Biochemist: The target is a bacterial ribosomal protein S18 acetylase RimI-like enzyme, with this sequence: MLYRAMVAEDYDAACRLWENTAGMGLSEADSREGILQFLGRNPGLSQVCEEEDGTLAGTVMCGHDGRRGYMYHVAVSTACRGKGAGRELVSRALAALHEAGIAKCHLMVIEGNTLGRSFWSGTGWQERDGLVLFSQNT

The starting minibinder is: STEKMAEYLNAELDKVEEYIEQGDRERAAKKLEEIIEAVYFYIDFMPEETSKEAFERLEEYLAAAGDDPRELVKVLRSMAERVKVLLDEQ

Computed backbone of the complex, before any changes:
């Protein structure tokens, strides 16, 4: 497995992986233009892994706002299971945030998604209580 | 925590048993599929050698259970405990 920063040329393969990943929510932020803007603002943070033949096998989208990091779209291809790819992708993204001076990273899980909450709790993430996310269109 | 992870996995398996007792084969199968996918993903968050061993063990368990929902619940409870132990050792 080859691990590297995500680049704009990865978009089509990443989008196919996300579309084929159960429970992956996609929105207009995941358009080619949206992802390219995200990558341009967050150089070196998003990570991918490739098989030896260059097939995209996994992703993590990662960025920050100068205060906190955020992760999205953590995905591993079913063909690449049992290689620790999720651990390595997330570890590399966290290391890149650390190098950028960001000490803490968040991700969001829908409240009723028990398995998603269980997943992140079991992989070293702390579930935070007492916060509610409010949103408004700009 | 891995304790909370195990609690959630077992709670989802309890739902599968409930669906089986209600004769709701569709919901039982769908929930089992979700749990299996989650366990595969958990395994991908172990170090590479541990991930390989856990993946192979899950494959053996699933093969032994076949498509029997009650056997799948039994092997997935065993796998949930094994995943908890392996993640605690990290």
């Amino acid at each position: 497995m080859l691990y590297r920063a995500m680049v704009a040329e990865d978009y089509d393969a990443a989008c196919r992986l996300w579309e084929n990943t159960a429970g992956m929510g996609l929105s207009e932020a995941d358009s080619r233009e949206g992802i390219l803007q995200f990558l341009g603002r967050n150089p070196g943070l998003s990570q991918v892994c490739e098989e030896e033949d260059g097939t995209l096998a996994g992703t993590v989208m990662c960025g920050h706002d100068g205060r906190r990091g955020y992760m999205y779209h953590v995905a591993v291809s079913t063909a690449c299971r049992g290689k620790g790819a999720g651990r390595e992708l997330v570890s590399r993204a966290l290391a890149a945030l650390h190098e950028a001076g960001i000490a803490k990273c968040h991700l969001m899980v829908i409240e009723g998604n028990t398995l998603g909450r269980s997943f992140w709790s079991g992989t070293g993430w702390q579930e935070r209580d007492g916060l509610v996310l409010f949103s408004q269109n700009t | 925590s891995t304790e909370k992870m195990a609690e959630y996995l077992n709670a989802e398996l309890d739902k599968v048993e409930e669906y089986i007792e209600q004769g709701d084969r569709e919901r039982a199968a769908k929930k089992l599929e979700e749990i299996i996918e989650a366990v595969y993903f958990y395994i991908d968050f172990m170090p590479e050698e541990t991930s390989k061993e856990a993946f192979e063990r899950l494959e053996e368990y699933l093969a032994a259970a076949g498509d029997d929902p009650r056997e799948l619940v039994k092997v997935l409870r065993s796998m949930a405990e094994r995943v908890k132990v392996l993640l605690d050792e990290q």

Structural biologist: The structures and binding effects we discuss are plausible, but all are computed, not measured.

Biochemist: What does D44N do?

Structural biologist: Binder D44 touches target V76, hydrogen-bonds to the G82 backbone, and makes backbone bonds with A85, G86 and R87. Predicted binding is reduced. N44 adds contact with target R81 but loses the A85 bond. A target helix begins here, and its amino end probably prefers a negative charge.

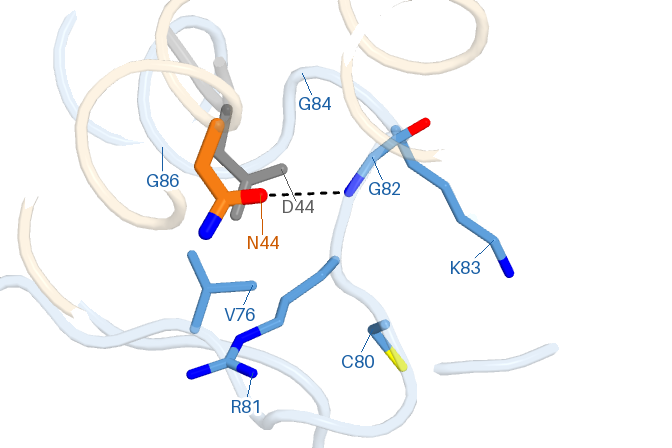
D44N near target V76, R81, G82 and G86, with the old side chain gray, the new one orange and target residues blue. Dashes in these pictures mark polar contacts in a single prediction; the text goes by what most predictions agree on, which may be fewer bonds.

Biochemist: And E37W+F45D?

Structural biologist: Binder E37 forms a salt bridge with target R81, while F45 nestles among target V74, G86, R87, V90, F119 and W120. The mutant comes out far behind in the prediction and cannot be placed reliably. Burying a charge in that greasy pocket is the likely problem, though neither mutation is isolated.

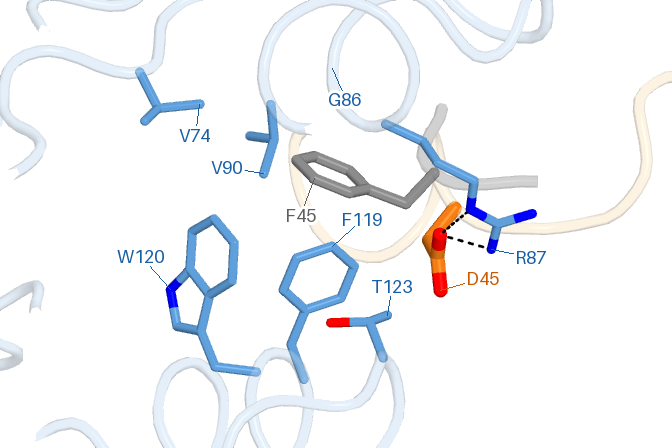
F45D among target V74, V90, F119 and W120.

Biochemist: What about Y42F?

Structural biologist: Binder Y42 lies against target F119 and hydrogen-bonds to S118 and the L115 backbone. Predicted binding is improved, so this becomes the parent. F42 contacts target S118, F119 and T123. Elsewhere, binder K4 pairs with target E127, and binder Y8 hydrogen-bonds to target R117 and E127. Perhaps the hydroxyl's bonds do not repay the cost of taking it out of water.

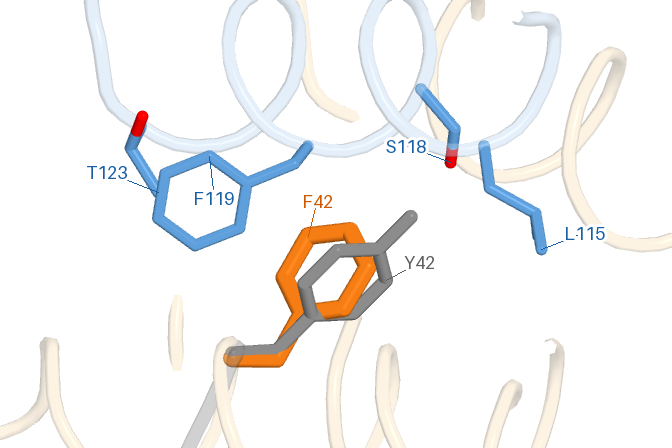
Y42F beside target L115, S118, F119 and T123.

Biochemist: How does F41M+D44T+L87K fare?

Structural biologist: Binder F41 touches target V74 and F119, D44 bonds to the target backbone around G82, and L87 grazes target G122. The combination is predicted to be strongly deleterious. M41 keeps only F119, T44 loses the G82 hydrogen bond, and K87 has no stable contact. Binder K4 and Y8 also release target E127 and R117, respectively. Given D44N, losing aspartate plausibly contributes.

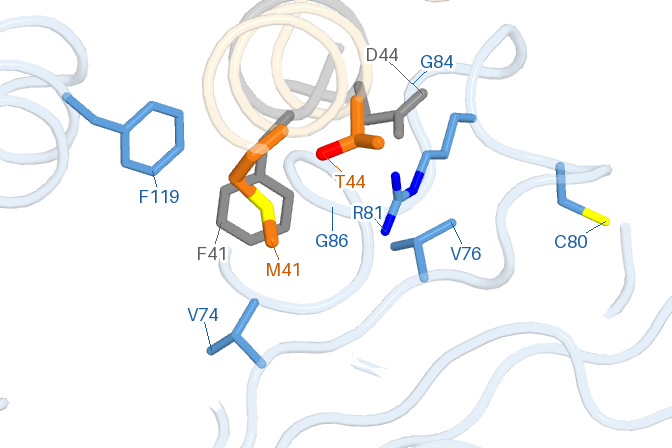
D44T and F41M near target V74, V76, R81 and F119.

Biochemist: What happens with P47D?

Structural biologist: P47, in a binder loop, rests against target R87. Predicted binding is essentially unchanged, and the parent stays. D47 forms a salt bridge with R87, and binder Q90 gains a hydrogen bond to it. Competition from water may leave such bonds worth little.

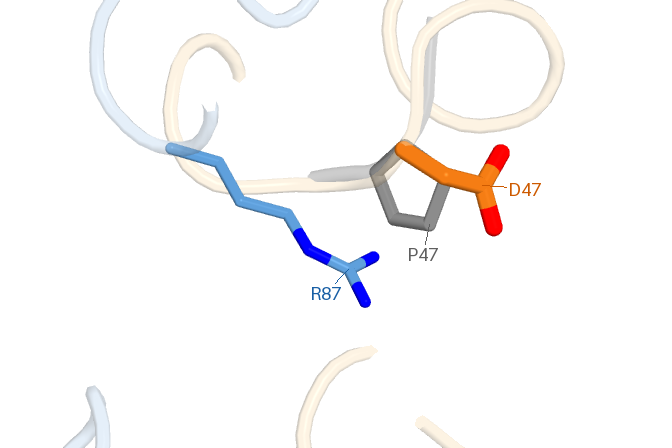
P47D beside target R87.

Biochemist: And A38V+F41L?

Structural biologist: On the binder's second helix, A38 touches target L115, and F41 touches target V74 and F119. This pair comes out ahead in the prediction and is carried forward. V38 still meets L115, while L41 keeps only F119. Binder F42 trades target S118 for G122, which binder L87 also contacts, and binder K4 loses its salt bridge. Valine may fill the space beside L115 better, but either mutation could be responsible.

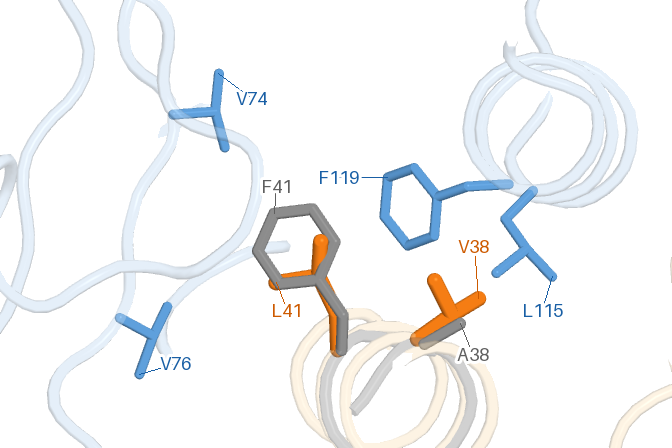
F41L and A38V near target V74, V76, L115 and F119.

Biochemist: What does M46Q do?

Structural biologist: Binder loop residue M46 only brushes target G84 and R87. The mutation is predicted to weaken binding greatly. Q46 brushes the same residues, but binder F42 loses target G122 and binder D44 loses target V76. Its own contacts do not explain the drop; methionine may support the binder's fold through nonpolar packing.

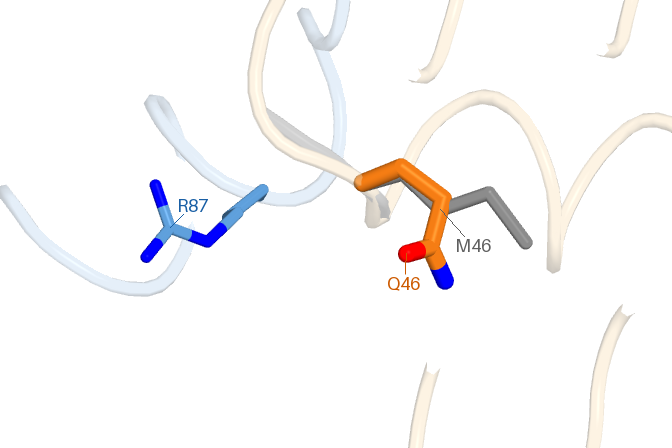
M46Q beside target R87.

Biochemist: What about P47D on the present parent?

Structural biologist: Binder P47 still leans on target R87. The mutation is predicted to be roughly neutral and is not kept. Here D47 hardly reaches R87, while binder K4 regains target E127 and binder F42 loses target G122. Proline seems dispensable, without aspartate adding much.

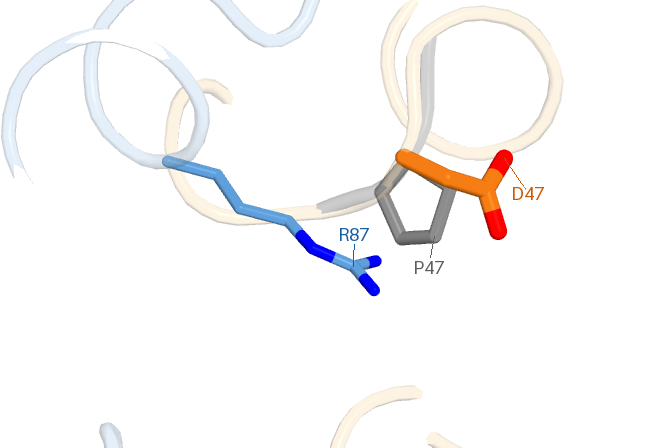
P47D next to target R87.

Biochemist: And F42R?

Structural biologist: Binder F42 sits against target F119, G122 and T123. Predicted binding is sharply reduced. R42 keeps those neighbours and hydrogen-bonds to the F119 and G122 backbones, while binder D44 loses target R81. The new bonds probably cannot pay for burying a charge.

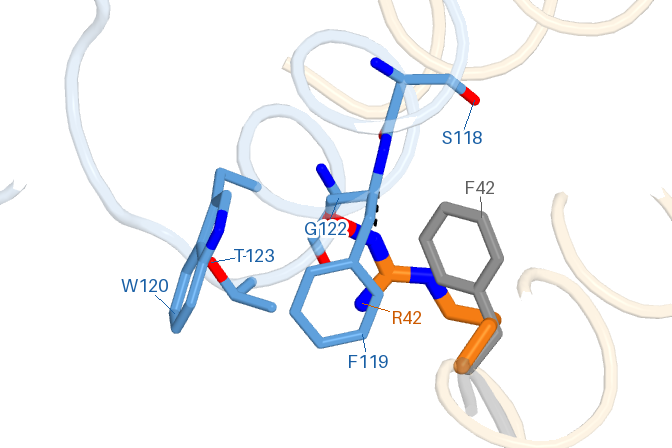
F42R among target S118, F119, G122 and T123.

Biochemist: How does Y40D+F45W compare?

Structural biologist: Binder Y40 lies along target R81, and F45 fills the pocket lined by target V74, V90, F119 and W120. The mutant comes out behind in the prediction. D40 makes no lasting contact, and W45 stays in the pocket but loses V74. Binder D44 also loses target V76 and its backbone bonds to G86 and R87. The larger ring may displace the neighbouring backbone, though losing tyrosine could matter too.

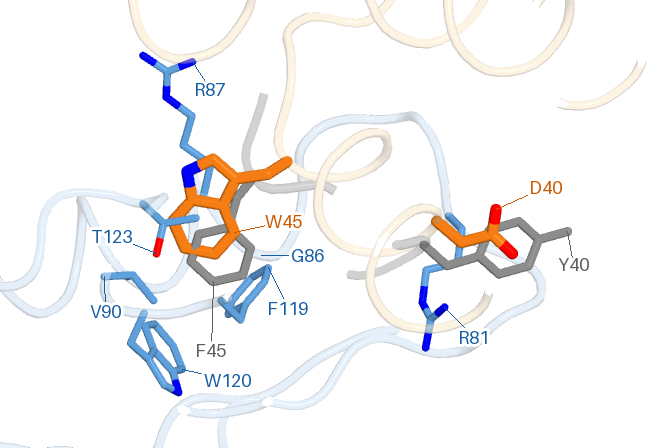
F45W and Y40D near target R81, R87, V90, F119 and W120.

Biochemist: What about K15E+V38S?

Structural biologist: Binder K15 skims target T114, and V38 contacts target L115. Together the mutations are predicted to be highly deleterious. E15 has no steady partner, while S38 still touches L115. Binder Y8 loses its hydrogen bonds to target R117 and E127, and binder F42 loses target G122. Polar serine probably suits the leucine poorly, but the charge reversal may share the blame.

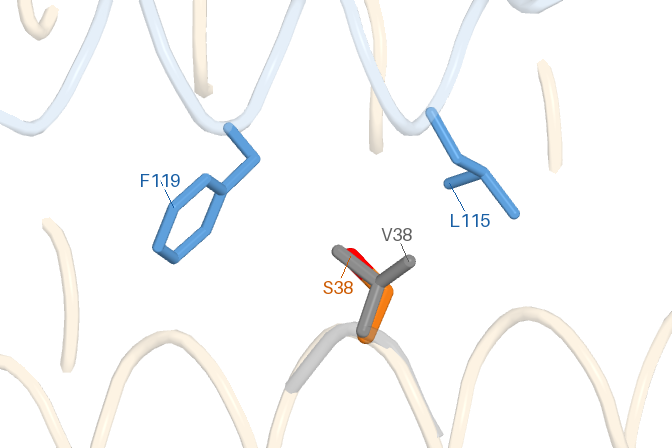
V38S beside target L115 and F119.

Biochemist: And S1E+L9I?

Structural biologist: Binder S1 makes a backbone hydrogen bond with target S121, and L9 lightly touches target L115 and S118. The pair is predicted to weaken binding. E1 merely grazes target S121, G122 and W125, and I9 grazes only S118. Losing the terminal hydrogen bond is one possible cause.

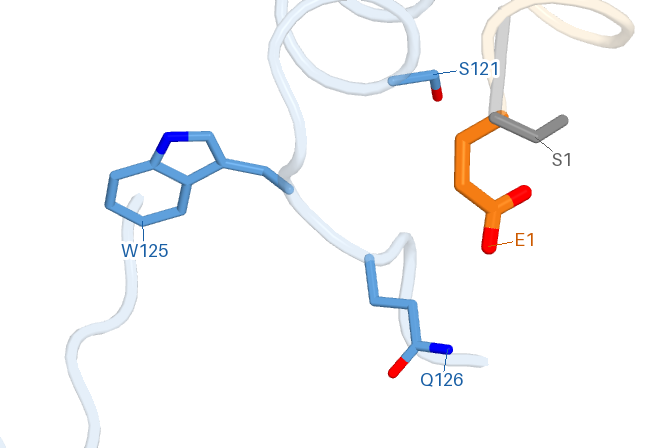
S1E near target S121, W125 and Q126.

Biochemist: What comes of A6M+L41Q+P47D?

Structural biologist: Binder A6 has no stable target contact, L41 touches target F119, and P47 touches target R87. Predicted binding is improved, and all three enter the parent. M6 remains without a partner, Q41 keeps F119, and D47 skims target G84 and R87. Binder F42 regains target S118, while it and binder L87 stop packing against target G122. These contacts offer no clear explanation. P47D alone looks neutral, which hints at the other mutations or a combined effect.

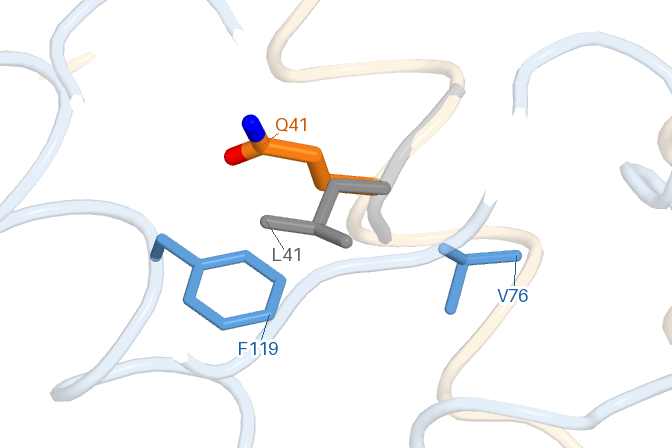
L41Q beside target V76 and F119.

Biochemist: How about L9Y+F42L?

Structural biologist: Binder L9 brushes target L115 and S118, while F42 contacts target S118, F119 and T123. Predicted binding is about unchanged, so the parent stands. Y9 grazes S118 and L42 keeps only F119, while binder M5 and Y8 gain packing against target S121 and E127, respectively. Nonpolar character may matter more at position 42 than a ring does, unless Y9 compensates.

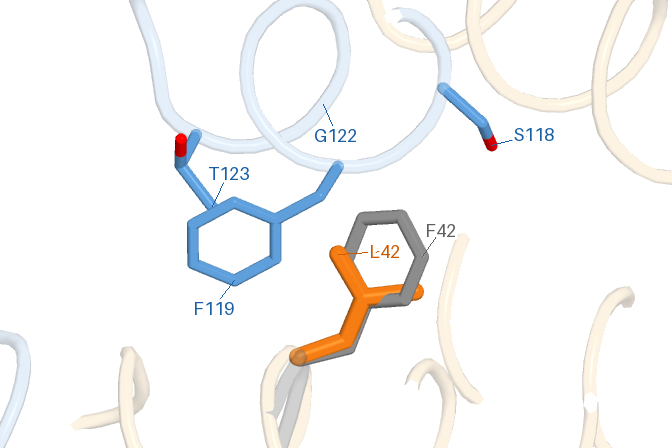
F42L among target S118, F119, G122 and T123.

Biochemist: And T2M?

Structural biologist: Binder T2 is in faint contact with target S121 and G122. The mutation is predicted to be about neutral and is left out. M2 settles against G122, and binder M5 gains target S121. Extra packing at this edge apparently adds little.

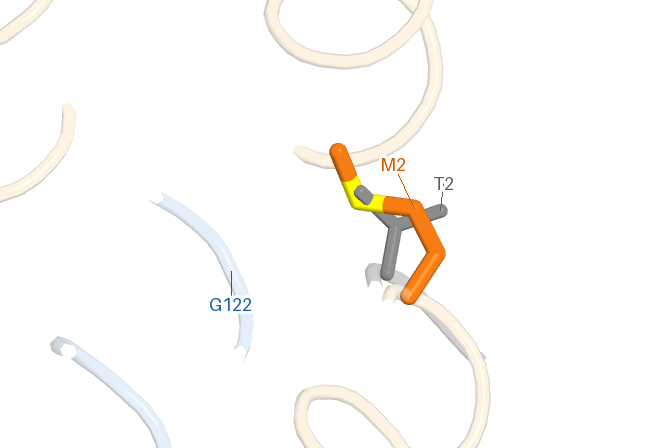
T2M beside target G122.

Biochemist: What does E34Q+M46L+E56D do?

Structural biologist: Binder E34 grazes target L115, M46 grazes target G84 and R87, and E56 has no persistent contact. Predicted binding is practically unchanged, and the parent is retained. The new residues show the same contact pattern. Set beside M46Q, the tolerance of leucine suggests that position 46 needs a nonpolar side chain rather than methionine specifically.

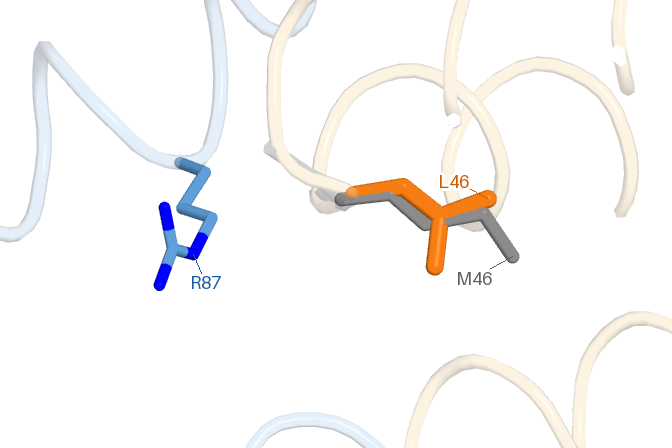
M46L beside target R87.

Biochemist: Which design is best overall?

Structural biologist: The one carrying A6M+A38V+F41Q+Y42F+P47D. It comes out far ahead of the start in the prediction, with a confidently modelled interface. Its sequence is: STEKMMEYLNAELDKVEEYIEQGDRERAAKKLEEIIEVVYQFIDFMDEETSKEAFERLEEYLAAAGDDPRELVKVLRSMAERVKVLLDEQ

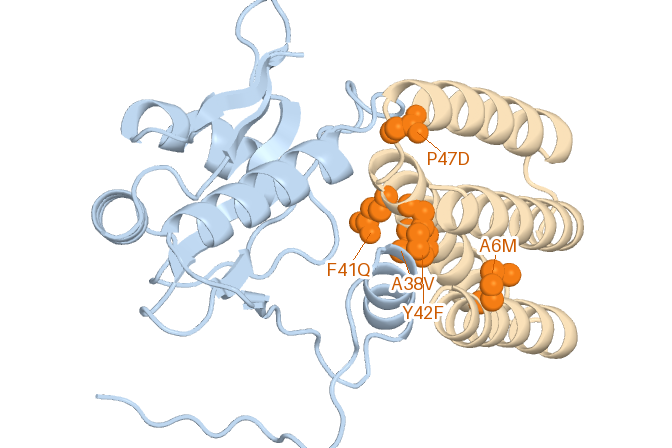
The final complex, with the target pale blue, the binder pale orange and side chains that differ from the start as orange spheres.

Biochemist: So what does this target want from a binder?

Structural biologist: The predictions favor a nonpolar face on the binder's second helix: F45 in the pocket formed by target V74, V90, F119 and W120, phenylalanine or perhaps leucine at 42 against target F119, and valine at 38 against target L115. The evidence for 38 and 45 comes only from combined mutations. Alongside, they favor aspartate at 44, bonded to the target backbone at G82, and methionine or leucine at 46.

Around that core, the best design keeps binder E37 and Y40 on target R81, binder Y8 bonded to target R117 and E127, and binder S1 on target S121. Binder positions 41 and 47 seem more permissive, accepting glutamine and aspartate, respectively.

The predictions disfavor a hydroxyl or positive charge at 42, a neutral replacement at 44 and glutamine at 46, and probably also serine at 38 and charge or extra bulk at 45. An added hydrogen bond or salt bridge does not by itself improve predicted binding.